Scientist: The target is a bacterial DUF5615 domain-containing protein: MLTMTRFYSNENFPIDLVKQLRQLGYDVLTSYDAGQANQAIEDLKVLEFAHNNSRVVITLNREDFITLHKQGKEHSGIIICKEDRDYQGQADKIHEFISTDINSLKGRLIRIKKQNQKGCVSQVFIVKEY

The starting nanobody, numbered sequentially, is: EVQLQESGGGLVQAGGSLRLSCAASGSTSNIYLMGWYRQAPGKQREVVAVIARTGVTNYVDSVKGRFTISRDNAKNTVYLQMNSLKPEDTAVYYCNVQFYLDVGKEEWGKGTLVTVSS

Predicted starting complex, target first:
Amino acid sequence: MLTMTRFYSNENFPIDLVKQLRQLGYDVLTSYDAGQANQAIEDLKVLEFAHNNSRVVITLNREDFITLHKQGKEHSGIIICKEDRDYQGQADKIHEFISTDINSLKGRLIRIKKQNQKGCVSQVFIVKEY
Amino acid sequence: EVQLQESGGGLVQAGGSLRLSCAASGSTSNIYLMGWYRQAPGKQREVVAVIARTGVTNYVDSVKGRFTISRDNAKNTVYLQMNSLKPEDTAVYYCNVQFYLDVGKEEWGKGTLVTVSS
Repeated sequence: MLTMTRFYSNENFPIDLVKQLRQLGYDVLTSYDAGQANQAIEDLKVLEFAHNNSRVVITLNREDFITLHKQGKEHSGIIICKEDRDYQGQADKIHEFISTDINSLKGRLIRIKKQNQKGCVSQVFIVKEY
Repeated sequence: EVQLQESGGGLVQAGGSLRLSCAASGSTSNIYLMGWYRQAPGKQREVVAVIARTGVTNYVDSVKGRFTISRDNAKNTVYLQMNSLKPEDTAVYYCNVQFYLDVGKEEWGKGTLVTVSS
């Protein structure tokens, strides 16, 4: 259920988005909190740490994590976000996805991105699963 | 404190339809997710369908195309339209709500029995 999802964010993940997720009640561990905020931590090591701690990776790093996922690396879930100043809107969309998704995120990779909708004044967040 | 009142259960022949309703009352302002779960005799309670305040829905595979969840946010009421019912759908159906804040907090209804005869 919703309350069982715990996150691990990597080094360059926006602190303002972390704050929004924590305000909703999510358990978010940052790489800084875990003492792993330094240069050149490989994405595989990020994924392994998160998995060993039963946490979903949440990151801006699209290409490397999709590659690891497609290579069959075991993980507890990956959520890829795109840089966006609408931190509350992003957190709300993540929350909506977690709340309405009736399956475990284990082994799954999803991407949250904003795109234009014809006839809309502003972009909307969408979910793509790989 | 939120109280949930289910209605609409009963006995129906296979191929028939039923509509379940669940009205939430009390401190309802923070309700975000509403849903239906079911428990057949000797089985674990399973999710049937959920609907967020935004209208986004999800369904367990076994009911897709047959069941439709909807909600009326003004009345804090969730509905489950169950069509093409099968004996396998026989269960006690429970209303559930989850709150936007306080992730993990939820409330359950007392349940309503649905019996589908062959």

Colleague: Every structure and binding outcome here is computed rather than measured.

Scientist: The first step changes nanobody Thr54 to Ser in CDR2 and Gln98 to Lys in CDR3. Thr54 hydrogen-bonds to target Glu96, and Gln98 grazes target Leu2. What happens?

Colleague: Predicted binding is about the same, so the start remains the working design. Serine's hydroxyl preserves the bond, and lysine settles against Leu2 without evident benefit.

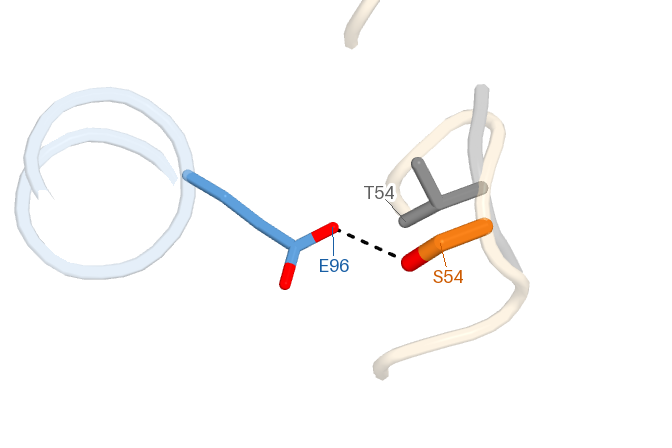
Thr54 to Ser beside target Glu96, with old side chains gray, new ones orange and target residues blue. Dashes in these pictures mark polar contacts in a single prediction; the text counts only contacts that most of the models share.

Scientist: And Tyr32 to Trp with Tyr59 to Ile? Tyr32, in CDR1, rests on target His95 and Glu96, while Tyr59 brushes target Ile102.

Colleague: The calculation favors the pair, which is carried forward. Trp32 keeps that packing and hydrogen-bonds to target Ser99, while Ile59 stays peripheral. Binder Asp102 also gains a backbone bond with target Leu24. The indole plausibly helps, though it isn't tested alone.

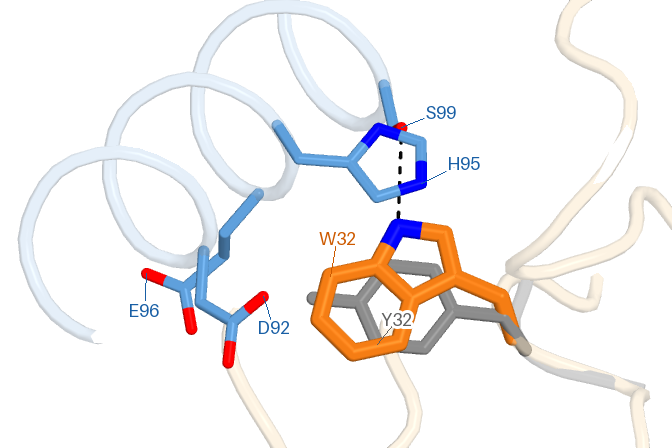
Tyr32 to Trp near target His95, Glu96 and Ser99.

Scientist: What about Phe99 to His, Leu101 to Glu and Asp102 to Ser in CDR3? Phe99 skims target His95, Leu101 lies against target Leu24, and Asp102 makes that backbone bond.

Colleague: Predicted binding is far weaker, so we keep the working design. His99 has no stable contact, and the packing and bond at Leu24 disappear. A charged glutamate probably suits that greasy surface poorly.

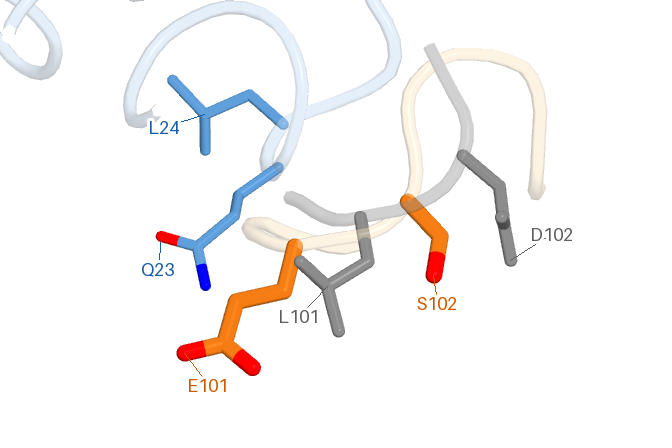
Leu101 to Glu and Asp102 to Ser by target Gln23 and Leu24.

Scientist: Suppose we take Leu33 to Tyr and Ile59 to Leu. Leu33 sits against target Ser99 and Thr100, and Ile59 grazes target Ile102.

Colleague: That is strongly disfavored, and the model cannot place the nanobody reliably. Tyrosine may be too bulky against the helix, but that is conjecture.

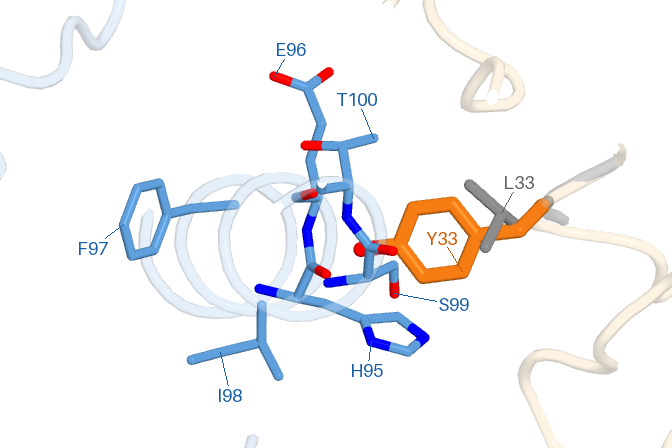
Leu33 to Tyr, overlaid on the earlier pose, near target His95 through Thr100.

Scientist: How about Ala52 to Val and Thr57 to Ser in CDR2? Ala52 hardly reaches target Glu96 and Thr100, and Thr57 has no lasting contact.

Colleague: This is superior by the score and becomes the working design. Val52 now presses on both residues and Ser57 brushes Thr100, although binder Thr54 loses its packing on Glu96. Valine likely fills space that alanine leaves empty.

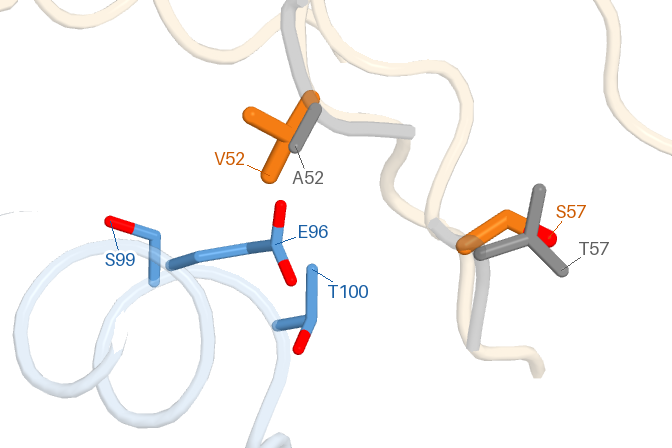
Ala52 to Val and Thr57 to Ser by target Glu96, Ser99 and Thr100.

Scientist: Then Ser57 to Phe and Gly104 to Arg? They lightly touch target Thr100 and Met4, respectively.

Colleague: The variant is less likely to bind, by the model, and is dropped. Phe57 stays marginal. Arg104 reaches Met4, but binder Leu101 and Asp102 let go of target Leu24, suggesting that CDR3 shifts.

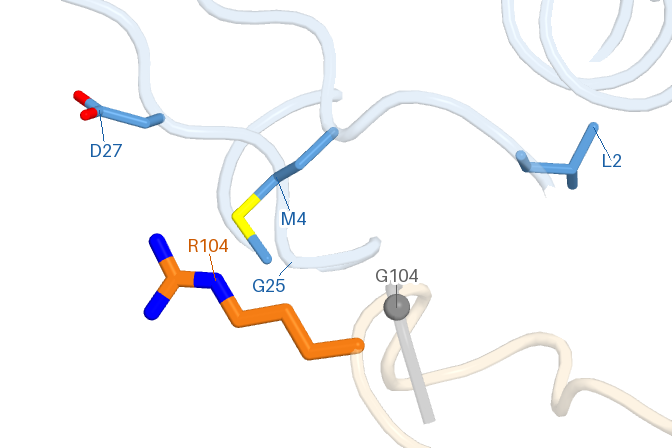
Gly104 to Arg near target Leu2, Met4, Gly25 and Asp27.

Scientist: What of Trp32 to Tyr with Thr54 to Asn? Trp32 covers target His95 and Glu96 and bonds to Ser99, while Thr54 bonds to Glu96.

Colleague: Predicted binding is weaker, so neither stays. Asn54 keeps its bond, but Tyr32 only leans on His95 and Ser99, and neighboring packing thins. Losing the indole's bond may contribute.

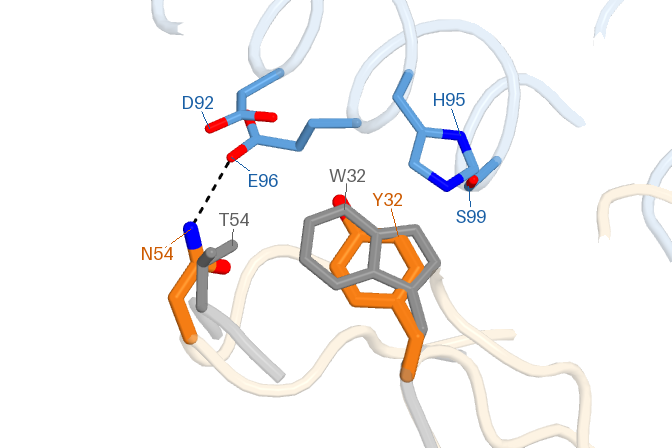
Trp32 to Tyr and Thr54 to Asn near target His95, Glu96 and Ser99.

Scientist: Consider Trp32 to Tyr, Val52 to Leu and Leu101 to Gly. Trp32 has those same partners, Val52 contacts target Glu96 and Thr100, and Leu101 contacts target Leu24.

Colleague: The calculation disfavors them. Tyr32 retains only His95, and glycine has no side chain to cover Leu24. Leu52 still packs, but binder Thr54 loses its Glu96 bond, perhaps because the larger neighbor displaces it.

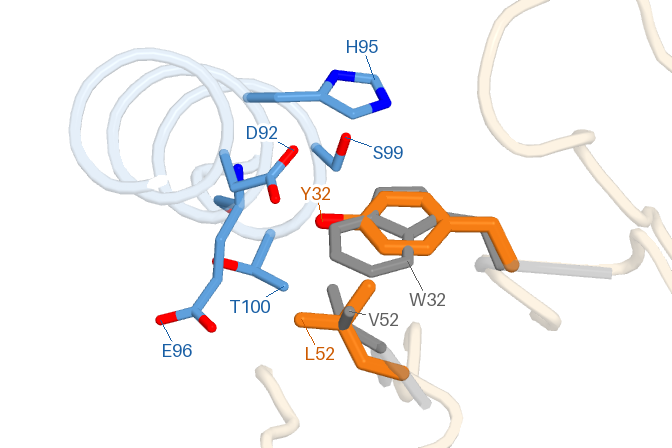
Trp32 to Tyr and Val52 to Leu near target His95, Glu96 and Thr100.

Scientist: And Ser57 to Leu, Asn58 to Lys and Ile59 to Phe? Asn58 bonds to target Thr100's backbone and rests against Thr100 and Ile102, which its neighbors only skim.

Colleague: These are predicted to be very damaging, with no trustworthy binding arrangement. Long, charged lysine may be unable to replace the short amide's bond, though all three mutations could matter.

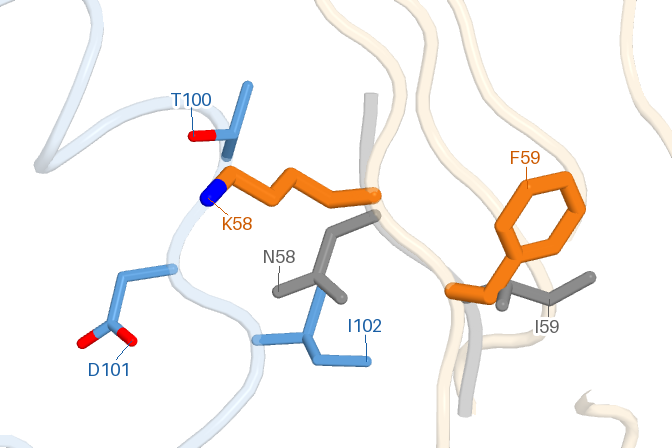
Asn58 to Lys and Ile59 to Phe, overlaid on the earlier pose, by target Thr100, Asp101 and Ile102.

Scientist: What about Thr54 to Ile and Leu101 to Ile? The originals bond to target Glu96 and lie on target Leu24, respectively.

Colleague: The result is far inferior by the score. Both isoleucines make only faint contact. Ile54 has no hydroxyl for the carboxylate, and Ile101's branching near the backbone may spoil the fit.

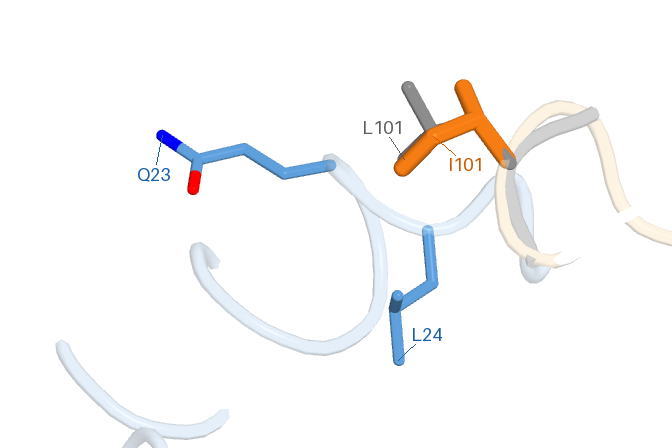
Leu101 to Ile beside target Gln23 and Leu24.

Scientist: Now Val103 to Leu and Gly104 to Ser? Val103 nestles against target Met4, Leu24, Gly25 and Tyr26, with a backbone bond to Leu24. Gly104 grazes Met4.

Colleague: Binding is predicted to weaken, so the working design stands. Leu103 keeps Met4 but turns toward target His95 and Ser99, and Ser104 skims the target's N-terminus. Both backbone bonds to Leu24 vanish, a likely cost.

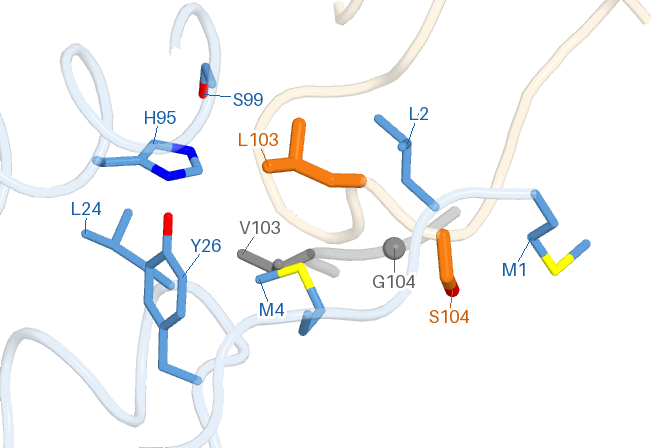
Val103 to Leu and Gly104 to Ser near target Met4, Leu24, His95 and Ser99.

Scientist: How do Gly104 to Arg and Glu106 to Arg fare? Gly104 brushes target Met4, and Glu106 has no consistent partner.

Colleague: They are disfavored by the calculation. The arginines reach target Met4 and Leu2, and binder Gln98 bonds to target Ser99. But binder Tyr100 loses its backbone bond to target His95, and the hold on Leu24 loosens again, apparently a poor trade.

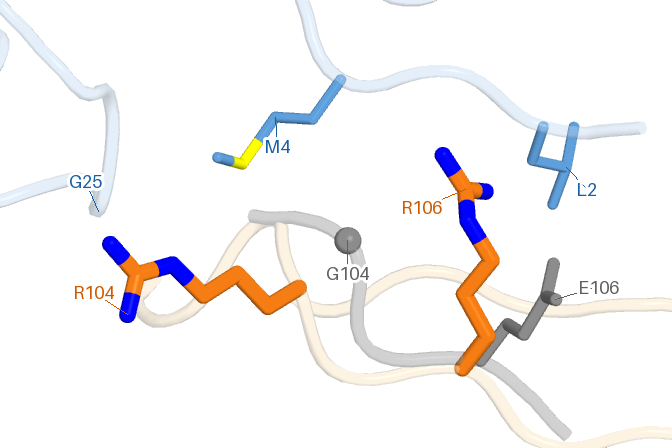
Gly104 to Arg and Glu106 to Arg by target Leu2, Met4 and Gly25.

Scientist: And Trp32 to Tyr with Tyr100 to Trp? Trp32 engages target His95, Glu96 and Ser99. Tyr100 lies against target Leu24, Asp92 and His95, bonding to Asp92 and, through its backbone, His95.

Colleague: That is much less likely to bind, by the model. Tyr32 merely rests on Ser99. Trp100 keeps the packing and backbone bond but loses the Asp92 bond, which probably needs tyrosine's hydroxyl.

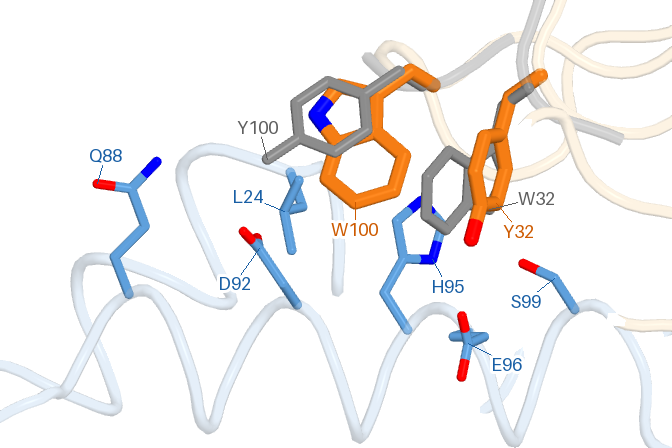
Tyr100 to Trp and Trp32 to Tyr near target Leu24, Asp92, His95 and Ser99.

Scientist: What happens with Thr54 to Val, Asn58 to Arg and Tyr100 to Asn? These currently bond to target Glu96, Thr100, and Asp92 with His95, respectively.

Colleague: Predicted binding falls sharply, and no convincing complex emerges. Three hydrogen-bonding side chains change together, so their individual costs cannot be separated.

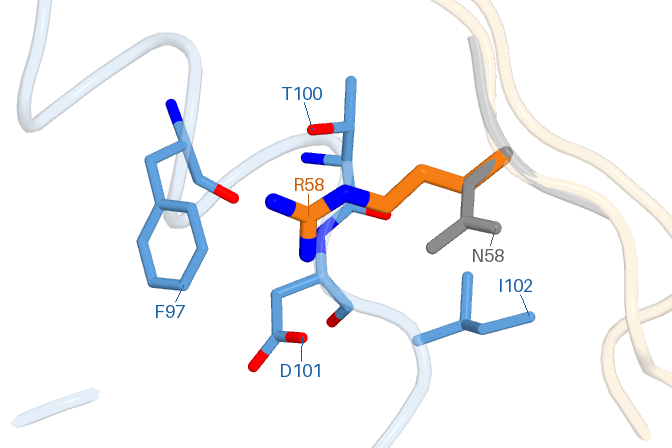
Asn58 to Arg, overlaid on the earlier pose, near target Phe97, Thr100, Asp101 and Ile102.

Scientist: What about Asp102 to Thr, Val103 to Trp and Gly104 to Ala? Asp102 and Val103 make backbone bonds with target Leu24, Val103 packs around target Met4 and Tyr26, and Gly104 grazes Met4.

Colleague: The trio is predicted to be advantageous and becomes the working design. Thr102 keeps the backbone bond, adds side-chain bonds to the backbone of target Leu24 and Gly25, and packs against Gly25 and Tyr26. Trp103 and Ala104 make little or no contact, so threonine's hydroxyl is the likeliest explanation.

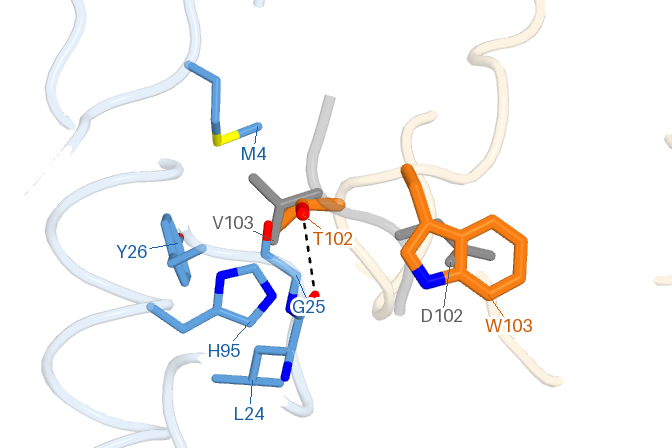
Asp102 to Thr and Val103 to Trp near target Met4, Leu24, Gly25 and Tyr26.

Scientist: Then Trp32 to Tyr, Val56 to Asn and Thr102 to Ile? Trp32 now bonds to target His95 and Ser99, Val56 leans on target Glu96, and Thr102 holds that loop.

Colleague: This is far inferior by the score. Asn56 gains a bond to Glu96, and Ile102 packs against the loop and target Met4. However, the side-chain bonds from positions 32 and 102 are gone, which probably outweighs those gains.

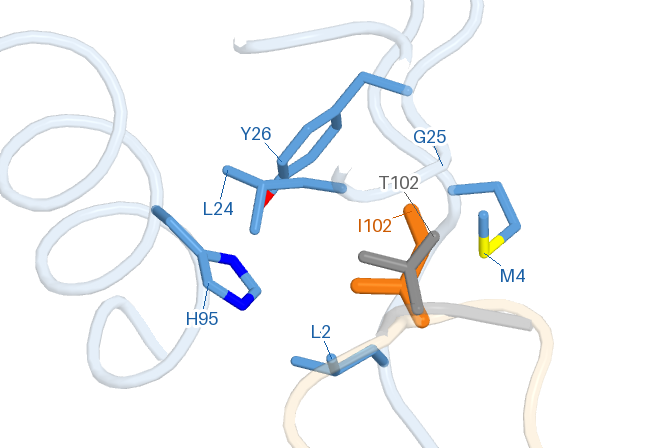
Thr102 to Ile near target Met4, Leu24, Gly25 and Tyr26.

Scientist: And Thr54 to Ile with Leu101 to Val? Thr54 bonds to and rests on target Glu96, while Leu101 covers target Leu24.

Colleague: The calculation strongly disfavors this. Both replacements scarcely reach their partners, probably because isoleucine cannot make the bond and valine is too short.

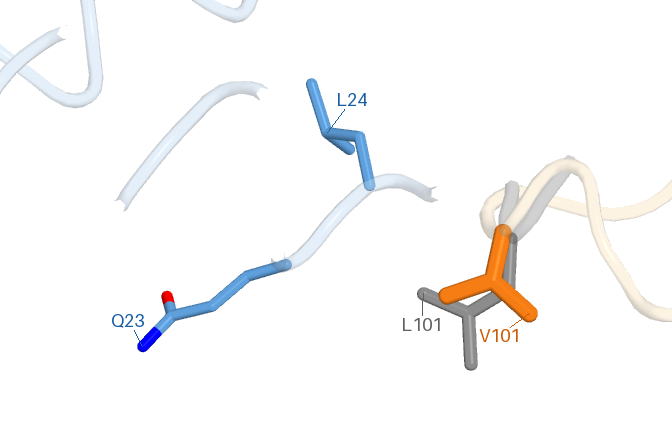
Leu101 to Val beside target Gln23 and Leu24.

Scientist: Which design comes out best?

Colleague: The one carrying Trp32, Val52, Ser57, Ile59, Thr102, Trp103 and Ala104. Its modeled interface is confident, and predicted binding is far stronger than at the start.

Its sequence is: EVQLQESGGGLVQAGGSLRLSCAASGSTSNIWLMGWYRQAPGKQREVVAVIVRTGVSNIVDSVKGRFTISRDNAKNTVYLQMNSLKPEDTAVYYCNVQFYLTWAKEEWGKGTLVTVSS

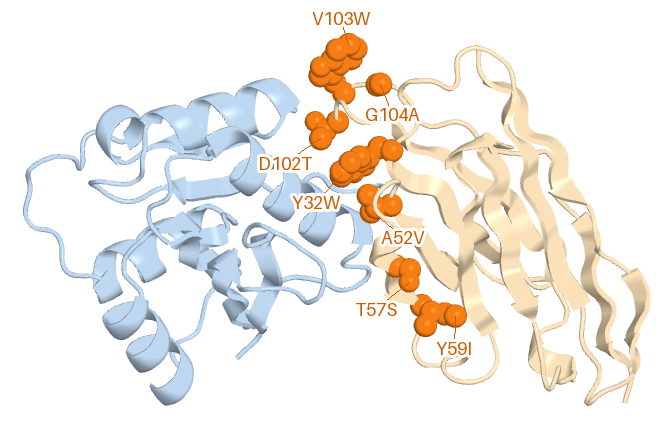
The final complex, with the target pale blue, the binder pale orange and changed side chains as orange spheres.

Scientist: So what does this target want?

Colleague: The predictions favor close packing with well-placed hydrogen bonds. Along the target helix, they favor binder Trp32 at His95 and Ser99, a small hydroxyl residue at 54 for Glu96, Asn58 at Thr100, and Tyr100 at Asp92. Compact hydrophobic residues at binder positions 33, 47, 50, 52 and 56 fill in around these. Near target Leu24 and Gly25, they favor binder Leu101 for packing and Thr102 for bonding to the backbone.

They disfavor variants with nonpolar residues at binder 54, long cations at 58, tyrosine at 33, or replacements for Leu101, and those that reach the target's N-terminus while releasing Leu24. Since mutations always come in groups here, each preference remains an inference.